# Antibody mutations at the surface of a YabP/YqfC sporulation protein

The target is a YabP/YqfC family sporulation protein from Hominifimenecus microfluidus.

Target sequence: MERNMQEWRCREELLLMEAPVVTLTGQYQMRIENYRFLRSLRENEIQVQGKRCRLTIAGECLMVNYYTGEAMKISGRICSLHYQEV

Starting antibody Fv, with VH and VL each numbered sequentially: VH: QVQLVQSGAEVKKPGASVKVSCKASGYRFTFYVINWVRQAPGQGLEWMGWIFSLAGKTNYAQKVQGRVTMTADTSTSTAYMDLRSLRSDDTAVYYCARNNEPFSINIKIYMGVWGQGTTVTVSS VL: DIVMTQTPLSLSVTPGQPASISCKSSQSLLNSEGITLLYWYLQKPGQPPQLLIYEVSNRFSGVPDRFSGSGSGTDFTLKISRVEAEDVGIYYCMQSIDKPLTFGQGTKVEIK

Computed backbone of the complex, before any changes:
């Protein structure tokens, strides 16, 4: 019981720790954490690689305001976010 | 409109270092890699590497690995190539060139916009 | 390293006559997407290189239609249908399939 509960919590915590965290501030700013790297950069589309997913951000006049090992910030007119499990 | 302007000519002694600058304008600097290519007098073109300024990622030709550092300042849209432990066979014109495609993990490297070149002469 | 071999290394052409430059690579330049990563540059006297042809046969923006590229596998050709005075310079092929990127030795084109 206790060992199974610890294993289940550890697995759940690992899955949550591996998931990208996306914060939208209205339609114009997006912050992404827990990603691995940028896949591609275009003014109308940015692709971000997570550990088990790919995020596609579509929009207009997209910019990357910062990109660190911890977080990135995207600005512009954000039209959609597509989450694809891989 | 897309323009790359490089720093002026340099004369160096063997063993010294040189840092060439490349100021970009007319495009989203952080979206494109900058390549560095050199040309010794009377010789062909030699690719040295590239830098992706947004992530600070670099990719160096093996021949110059360990002696070259490519950096960028995104606030001034300026790329730099620092070559250390200079030898006489490092005498060349050094070009920066913007990659034609924006960054992606499957990026094809080829250059449509070039700087004017920076002559570096290494002599005793 | 992939070796790019150009022939001839020098070419003297009467204005208005055609010119042809061969480039051979030591390995196939075809990538996994079916694109052949072969490029042609011109370096006019005293100038940096300029892109002429990308991916074998596509003319870069502003390049006159007298320039054409062809080839496949490891054998490639740049043709100038009618050489003009402004075409003088050194022509380089380049491969972008494998690191390090490598150029041919160059072909110097002069007017007779």
């Amino acid at each position: 019981m206790e060992r199974n509960m610890q294993e289940w919590r550890c697995r759940e915590e690992l899955l949550l720790m591996e998931a990208p965290v996306v914060t939208l501030t209205g339609q114009y700013q997006m912050r992404i954490e827990n990603y691995r790297f940028l896949r591609s950069l275009r003014e109308n589309e940015i692709q971000v690689q997570g550990k088990r997913c790919r995020l596609t951000i579509a929009g207009e006049c997209l910019m990357v305001n910062y990109y660190t090992g911890e977080a990135m910030k995207i600005s512009g007119r954000i039209c959609s976010l597509h989450y694809q499990e891989v | 409109q897309v323009q790359l302007v490089q720093s002026g000519a340099e004369v160096k002694k063997p063993g010294a270092s040189v840092k060439v600058s490349c100021k970009a304008s007319g495009y989203r600097f952080t979206f494109y890699v900058i390549n560095w290519v050199r040309q010794a007098p009377g010789q062909g073109l030699e690719w040295m590497g590239w830098i992706f300024s947004l992530a600070g990622k670099t990719n160096y030709a093996q021949k110059v690995q360990g002696r070259v550092t490519m950096t960028a300042d995104t606030s001034t849209s300026t790329a730099y190539m620092d070559l250390r432990s200079l030898r006489s066979d490092d005498t060349a014109v050094y070009y920066c060139a913007r990659n034609n495609e924006p960054f992606s993990i499957n990026i094809k490297i080829y250059m449509g916009v070039w700087g004017q070149g920076t002559t570096v002469t290494v002599s005793s | 390293d992939i070796v790019m071999t150009q022939t001839p290394l020098s070419l003297s052409v009467t204005p208005g006559q055609p010119a042809s430059i061969s480039c051979k690579s030591s390995q196939s330049l075809l990538n996994s997407e079916g694109i052949t990563l072969l490029y042609w540059y011109l370096q006019k006297p005293g100038q940096p290189p300029q892109l002429l042809i990308y991916e074998v046969s596509n003319r870069f923006s502003g390049v006159p239609d007298r320039f054409s590229g062809s080839g496949s596998g490891t054998d490639f050709t740049l043709k100038i249908s009618r050489v003009e005075a402004e075409d003088v310079g050194i022509y380089y092929c380049m491969q972008s399939i494998d690191k390090p990127l490598t150029f041919g030795q160059g072909t110097k084109v002069e007017i007779k």

Every structure and binding effect described here is a computational prediction, not a measurement.

## The VH loops along the target's Leu38 to Glu43 stretch

VH Pro102, in CDR-H3, only grazes the target's Leu41 and Arg42. With arginine in its place, would the complex be more or less stable?

Much less stable, by prediction, so the starting design remains the baseline for comparison. The variant has no reliable binding pose. A long, positively charged side chain may fit poorly beside the target's Arg42, which carries the same charge.

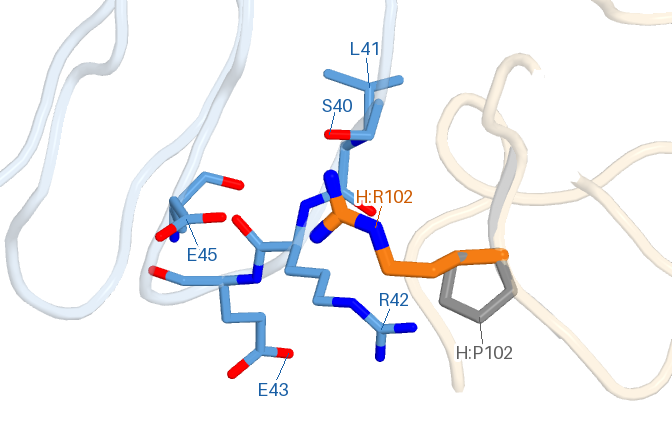
Arginine in place of VH Pro102 near the target's Leu41, Arg42 and Glu43, with the old side chain gray, the new one orange and target residues blue. Dashes in these pictures mark polar contacts in a single prediction; some don't hold up in repeat predictions, and the text doesn't count them.

VH Phe31 packs against the target's Leu41, Arg42, Glu43 and Met63, while VH Phe103 rests on Leu38 and forms a backbone hydrogen bond with Leu41. What happens to affinity with threonine in place of Phe31 and valine in place of Phe103?

Predicted affinity falls sharply, and the baseline stays. No dependable pose emerges. Replacing two broad rings with short, branched side chains probably removes much of the packing, though this variant cannot separate the two effects.

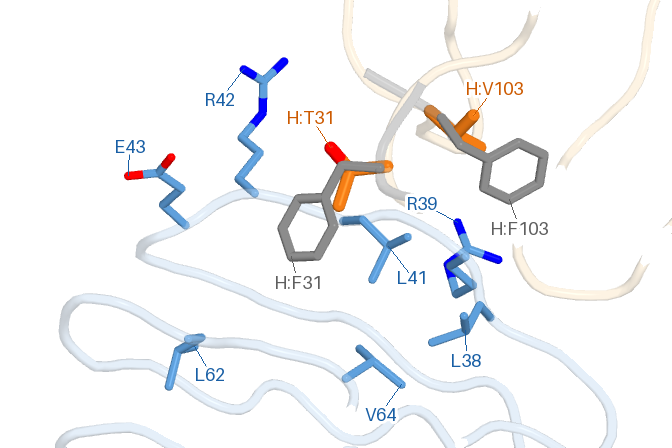
Threonine at VH 31 and valine at VH 103, with the target's Leu38, Leu41, Arg42 and Glu43.

VH Arg28 lies against the target's Met63 and forms a salt bridge with Glu43, and VH Phe52 contacts Leu41. How do asparagine in place of Arg28 and methionine in place of Phe52 alter recognition?

Modelled recognition worsens greatly, and both mutations are dropped. The antibody's position becomes uncertain. Neutral asparagine cannot make a salt bridge, and methionine is more flexible than a ring, so either could be responsible.

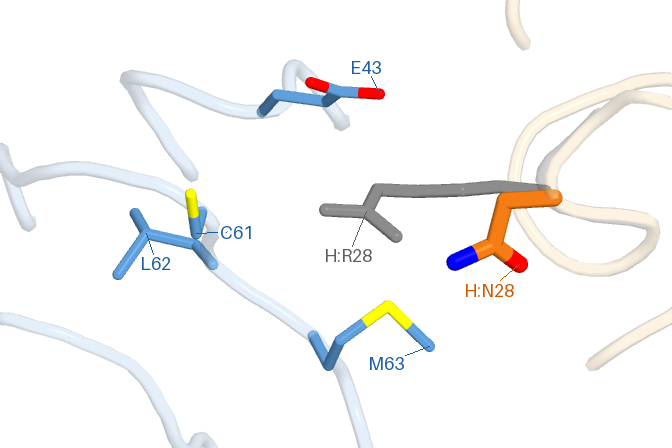
Asparagine in place of VH Arg28, near the target's Glu43 and Met63.

VH Ala55 touches the target's Tyr67, and VH Ser104 touches Ser40. Can I order arginine in place of Ala55 and histidine in place of Ser104 without worrying about losing binding?

No, binding is expected to drop steeply, and the baseline stands. The model finds no convincing arrangement. Both mutations enlarge small residues already in contact with the target, so crowding at either site is plausible.

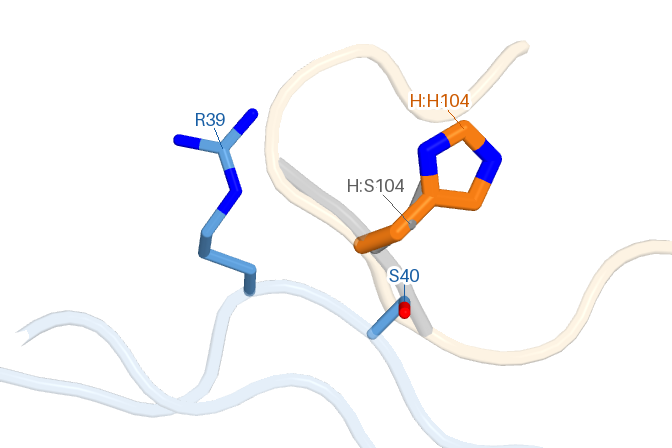
Histidine in place of VH Ser104, beside the target's Arg39 and Ser40.

Briefly: what does valine in place of VH Phe103, the residue meeting the target's Leu38 and Leu41, do to binding on its own?

It severely impairs predicted binding and is not kept. This single mutation is enough to leave the pose unresolved. Valine can still make backbone hydrogen bonds, so the likelier problem is lost packing on Leu38, which may help hold the loop in position. The earlier double variant therefore says little about VH Phe31.

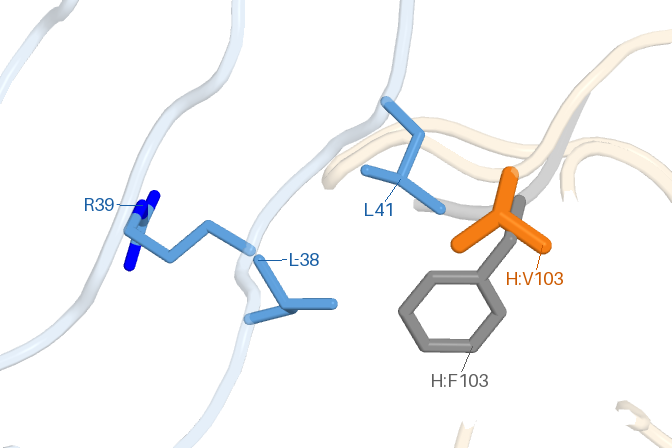
Valine in place of VH Phe103, with the target's Leu38, Arg39 and Leu41.

## CDR-H1 and CDR-H2 around the target's Glu43, Met63 and Tyr67

VH Arg28 contacts the target's Glu43 and Met63, whereas VH Thr30 just brushes Leu41. May I ask whether lysine in place of Arg28, together with isoleucine in place of Thr30, is good or bad news for binding?

It is good news in the prediction, and this variant becomes the baseline. Lys28 keeps the salt bridge to Glu43, though it does not pack on Met63 here. Ile30 settles against Met63 and Val64, and VH Phe52 gains contact with Leu38. Covering a hydrophobic patch while preserving the charge pair is a reasonable explanation, but neither mutation is tested alone.

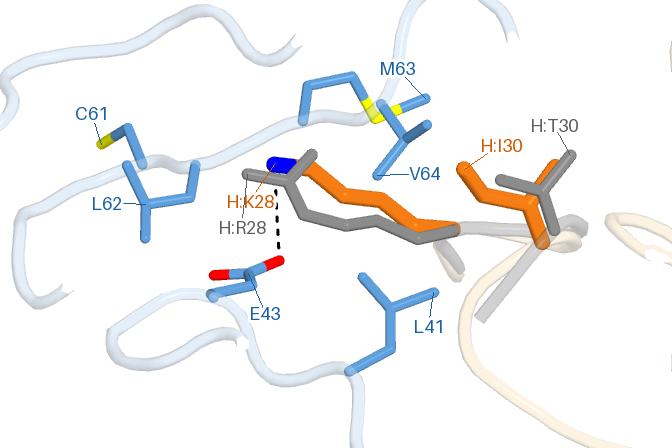
Lysine at VH 28 and isoleucine at VH 30, with the target's Glu43, Met63 and Val64.

VH Lys28 now pairs with the target's Glu43. Would phenylalanine in place of Lys28 make the complex more or less stable?

The computed complex is far less stable, so lysine stays. With no trustworthy pose, the reason must be inferred: a nonpolar ring offers the glutamate no charged partner. That fits the whole series, in which arginine and lysine support a pose and the variants with asparagine or phenylalanine do not.

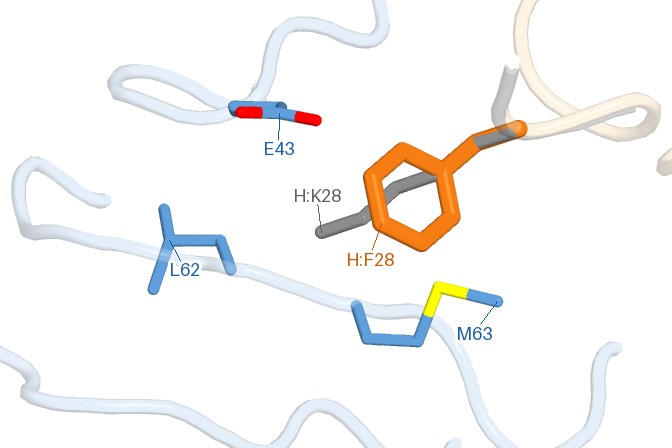
Phenylalanine in place of VH Lys28, near the target's Glu43, Leu62 and Met63.

VH Leu54 packs on the target's Val64 and Tyr67, and VH Ala55 also meets Tyr67. What happens to affinity with arginine in place of both?

Predicted affinity falls a long way, leaving the baseline unchanged. The antibody cannot be placed with confidence. Two long, charged side chains are probably a poor match for this largely nonpolar surface.

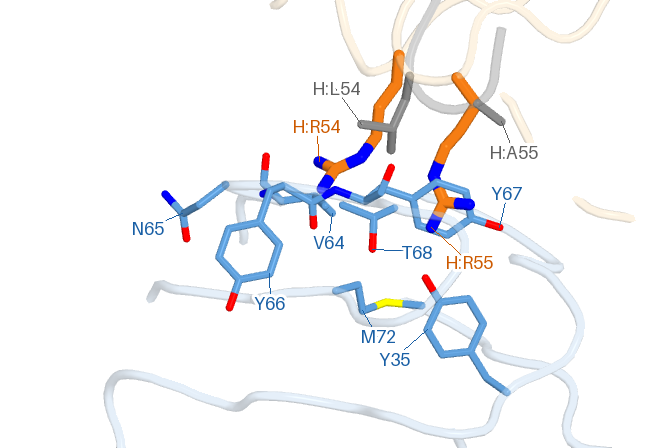
Arginines at VH 54 and 55, near the target's Val64, Tyr66 and Tyr67.

## CDR-L3

VL Ile97 makes no lasting contact with the target. How does leucine in place of Ile97 alter recognition?

Modelled recognition is essentially unchanged, and the baseline keeps isoleucine. Leucine makes no steady contact either. Exchanging similar side chains away from the target presumably gives little to gain or lose.

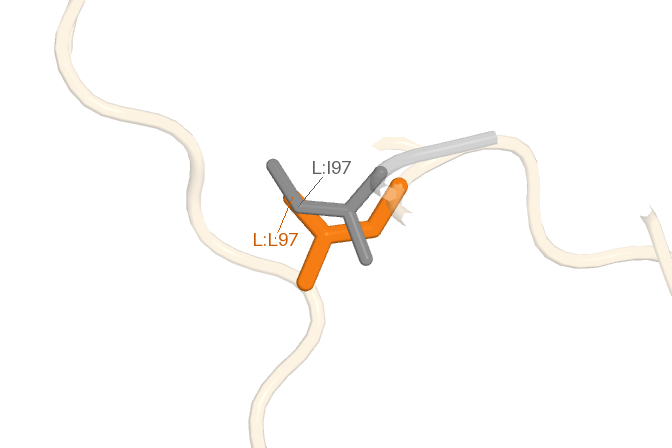
Leucine in place of VL Ile97, with no target residue near enough to be drawn.

## The VH side chains facing the target's Leu38, Leu41 and Val64

VH Phe31 spans the target's Leu41, Arg42, Glu43 and Met63, and VH Phe52 covers Leu38 and Leu41. Can I order leucine in place of Phe31 and tryptophan in place of Phe52 and expect binding to hold?

No, the prediction is a large drop, and both phenylalanines stay. No clear binding mode remains. The replacements are still hydrophobic, which suggests that shape matters: leucine may underfill its site, or tryptophan may overfill its own.

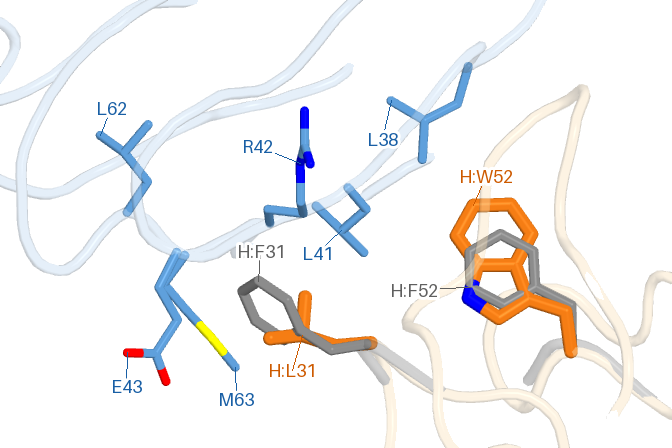
Leucine at VH 31 and tryptophan at VH 52, with the target's Leu38, Leu41, Arg42 and Met63.

VH Ile30 sits on the target's Met63 and Val64, and VH Phe103 meets Leu38 and Leu41. In short, what do threonine in place of Ile30 and valine in place of Phe103 do to binding?

They badly impair computed binding and are set aside. The pose is again uncertain. Valine at 103 has this effect alone in the starting design, so the result does not reveal the cost of restoring threonine.

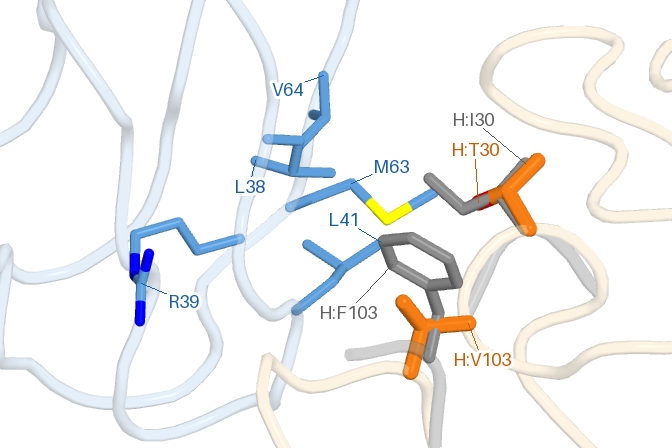
Threonine at VH 30 and valine at VH 103, with the target's Leu38, Leu41, Met63 and Val64.

Would tryptophan in place of both VH Ile30, which contacts the target's Met63 and Val64, and VH Phe52, which contacts Leu38 and Leu41, be good or bad news?

Very bad news for predicted binding, so the baseline holds. The model offers no credible placement. One or both of the bulky double rings may keep the surfaces from closing together.

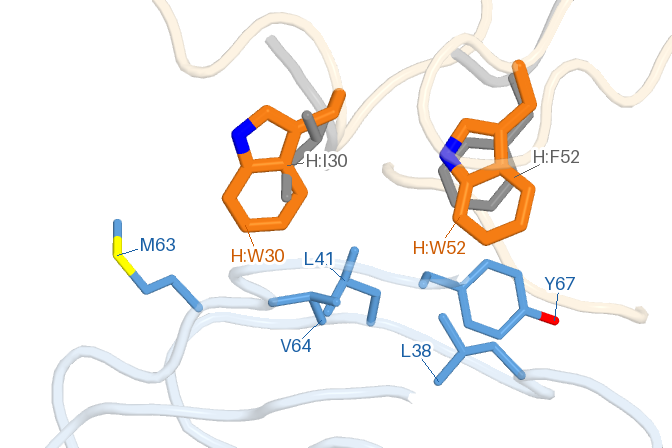
Tryptophans at VH 30 and 52, with the target's Leu38, Leu41, Met63 and Val64.

VH Phe52 lies on the target's Leu38 and Leu41, and VH Leu54 on Val64 and Tyr67. With leucine in place of Phe52 and tryptophan in place of Leu54, would the complex be more or less stable?

It is predicted to be much less stable, and neither mutation carries forward. There is no settled pose. Moving the aromatic bulk along CDR-H2 could leave a gap at one position and a clash at the other.

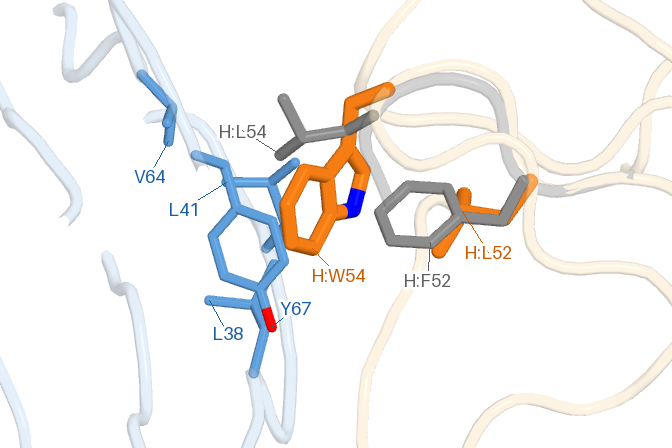
Leucine at VH 52 and tryptophan at VH 54, with the target's Leu38, Leu41, Val64 and Tyr67.

What happens to affinity with aspartate in place of VH Phe103, which packs on the target's Leu38 and bonds to the Leu41 backbone?

Expected affinity falls heavily, so phenylalanine remains. The variant yields no well-defined complex. Aspartate puts a charge beside a leucine, but uncharged valine also fares poorly, so the shared cause is probably loss of the large ring.

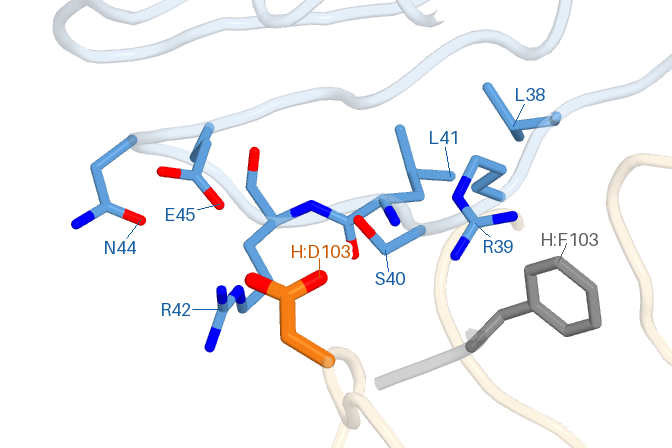
Aspartate in place of VH Phe103, near the target's Leu38, Arg39, Ser40 and Leu41.

VH Ile30 touches the target's Met63 and Val64, and VH Leu54 touches Val64 and Tyr67. How do valine in place of Ile30 and phenylalanine in place of Leu54 alter recognition?

Predicted recognition worsens markedly, and the baseline is retained. This time the contacts can be read. Phe54 keeps Val64 and Tyr67 and adds Tyr66, but Val30 leaves Met63 and Val64 and only skims Leu41. VH Phe31 loses Met63 too. The lost CDR-H1 packing seems to outweigh the new contact, whether shorter valine or bulkier phenylalanine causes the shift.

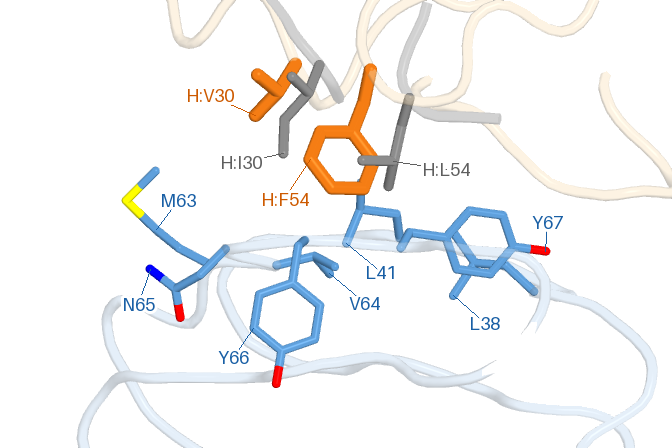
Valine at VH 30 and phenylalanine at VH 54, with the target's Met63, Val64, Tyr66 and Tyr67.

## CDR-H3 beside the target's Arg42

In the baseline, VH Pro102 packs against the target's Arg42. Can I order glutamine in place of Pro102 without worrying about losing binding?

Yes, binding is predicted to improve, and this variant becomes the baseline. Gln102 keeps the Arg42 contact and adds a hydrogen bond to Glu43, while VH Ile30 gains packing on Leu41. Proline is evidently not required. A neutral amide can probably reach Glu43 without the repulsion or crowding that arginine may meet, although arginine was tested before the CDR-H1 mutations.

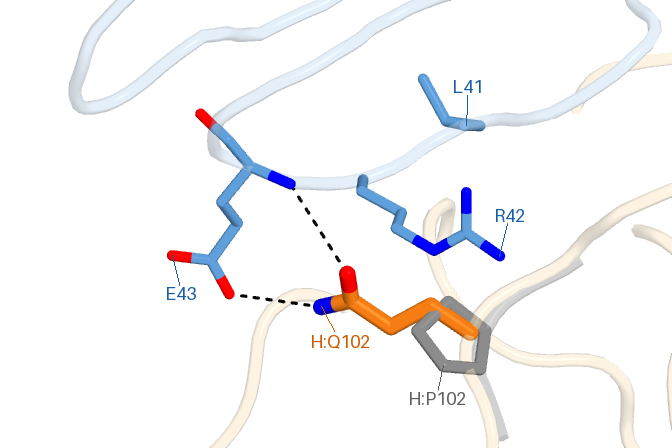
Glutamine in place of VH Pro102, with the target's Leu41, Arg42 and Glu43.

## The whole interface

The best design carries VH Lys28, Ile30 and Gln102. Its predicted binding is far better than that of the starting antibody, and its interface is modelled with confidence.

Final sequence: VH: QVQLVQSGAEVKKPGASVKVSCKASGYKFIFYVINWVRQAPGQGLEWMGWIFSLAGKTNYAQKVQGRVTMTADTSTSTAYMDLRSLRSDDTAVYYCARNNEQFSINIKIYMGVWGQGTTVTVSS VL: DIVMTQTPLSLSVTPGQPASISCKSSQSLLNSEGITLLYWYLQKPGQPPQLLIYEVSNRFSGVPDRFSGSGSGTDFTLKISRVEAEDVGIYYCMQSIDKPLTFGQGTKVEIK

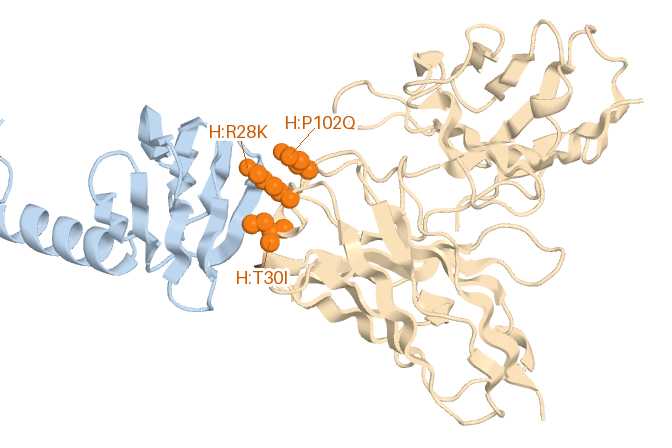
The final complex, with the target pale blue, the antibody pale orange and the side chains that differ from the start as orange spheres.

The predictions favor a binder that covers the target's strand residues Leu38, Leu41, Met63, Val64 and Tyr67 with well-fitted hydrophobic side chains, all supplied here by VH. Phe103 on Leu38 has the most direct support. Ile30, Phe31, Phe52 and Leu54 complete the cover, and small residues sit at VH 55 and 104, though these positions were changed only in pairs. VH Phe103 and the untested Ile105 also make backbone hydrogen bonds to the target's Leu41 and Arg39, respectively.

At the target's loop residue Glu43, the predictions favor a positive charge from VH 28 and a neutral hydrogen-bonding side chain from VH 102. They argue against removing that charge, putting arginine at VH 102 or across VH 54 and 55, shrinking Phe103, or assuming that larger aromatic residues will pack better.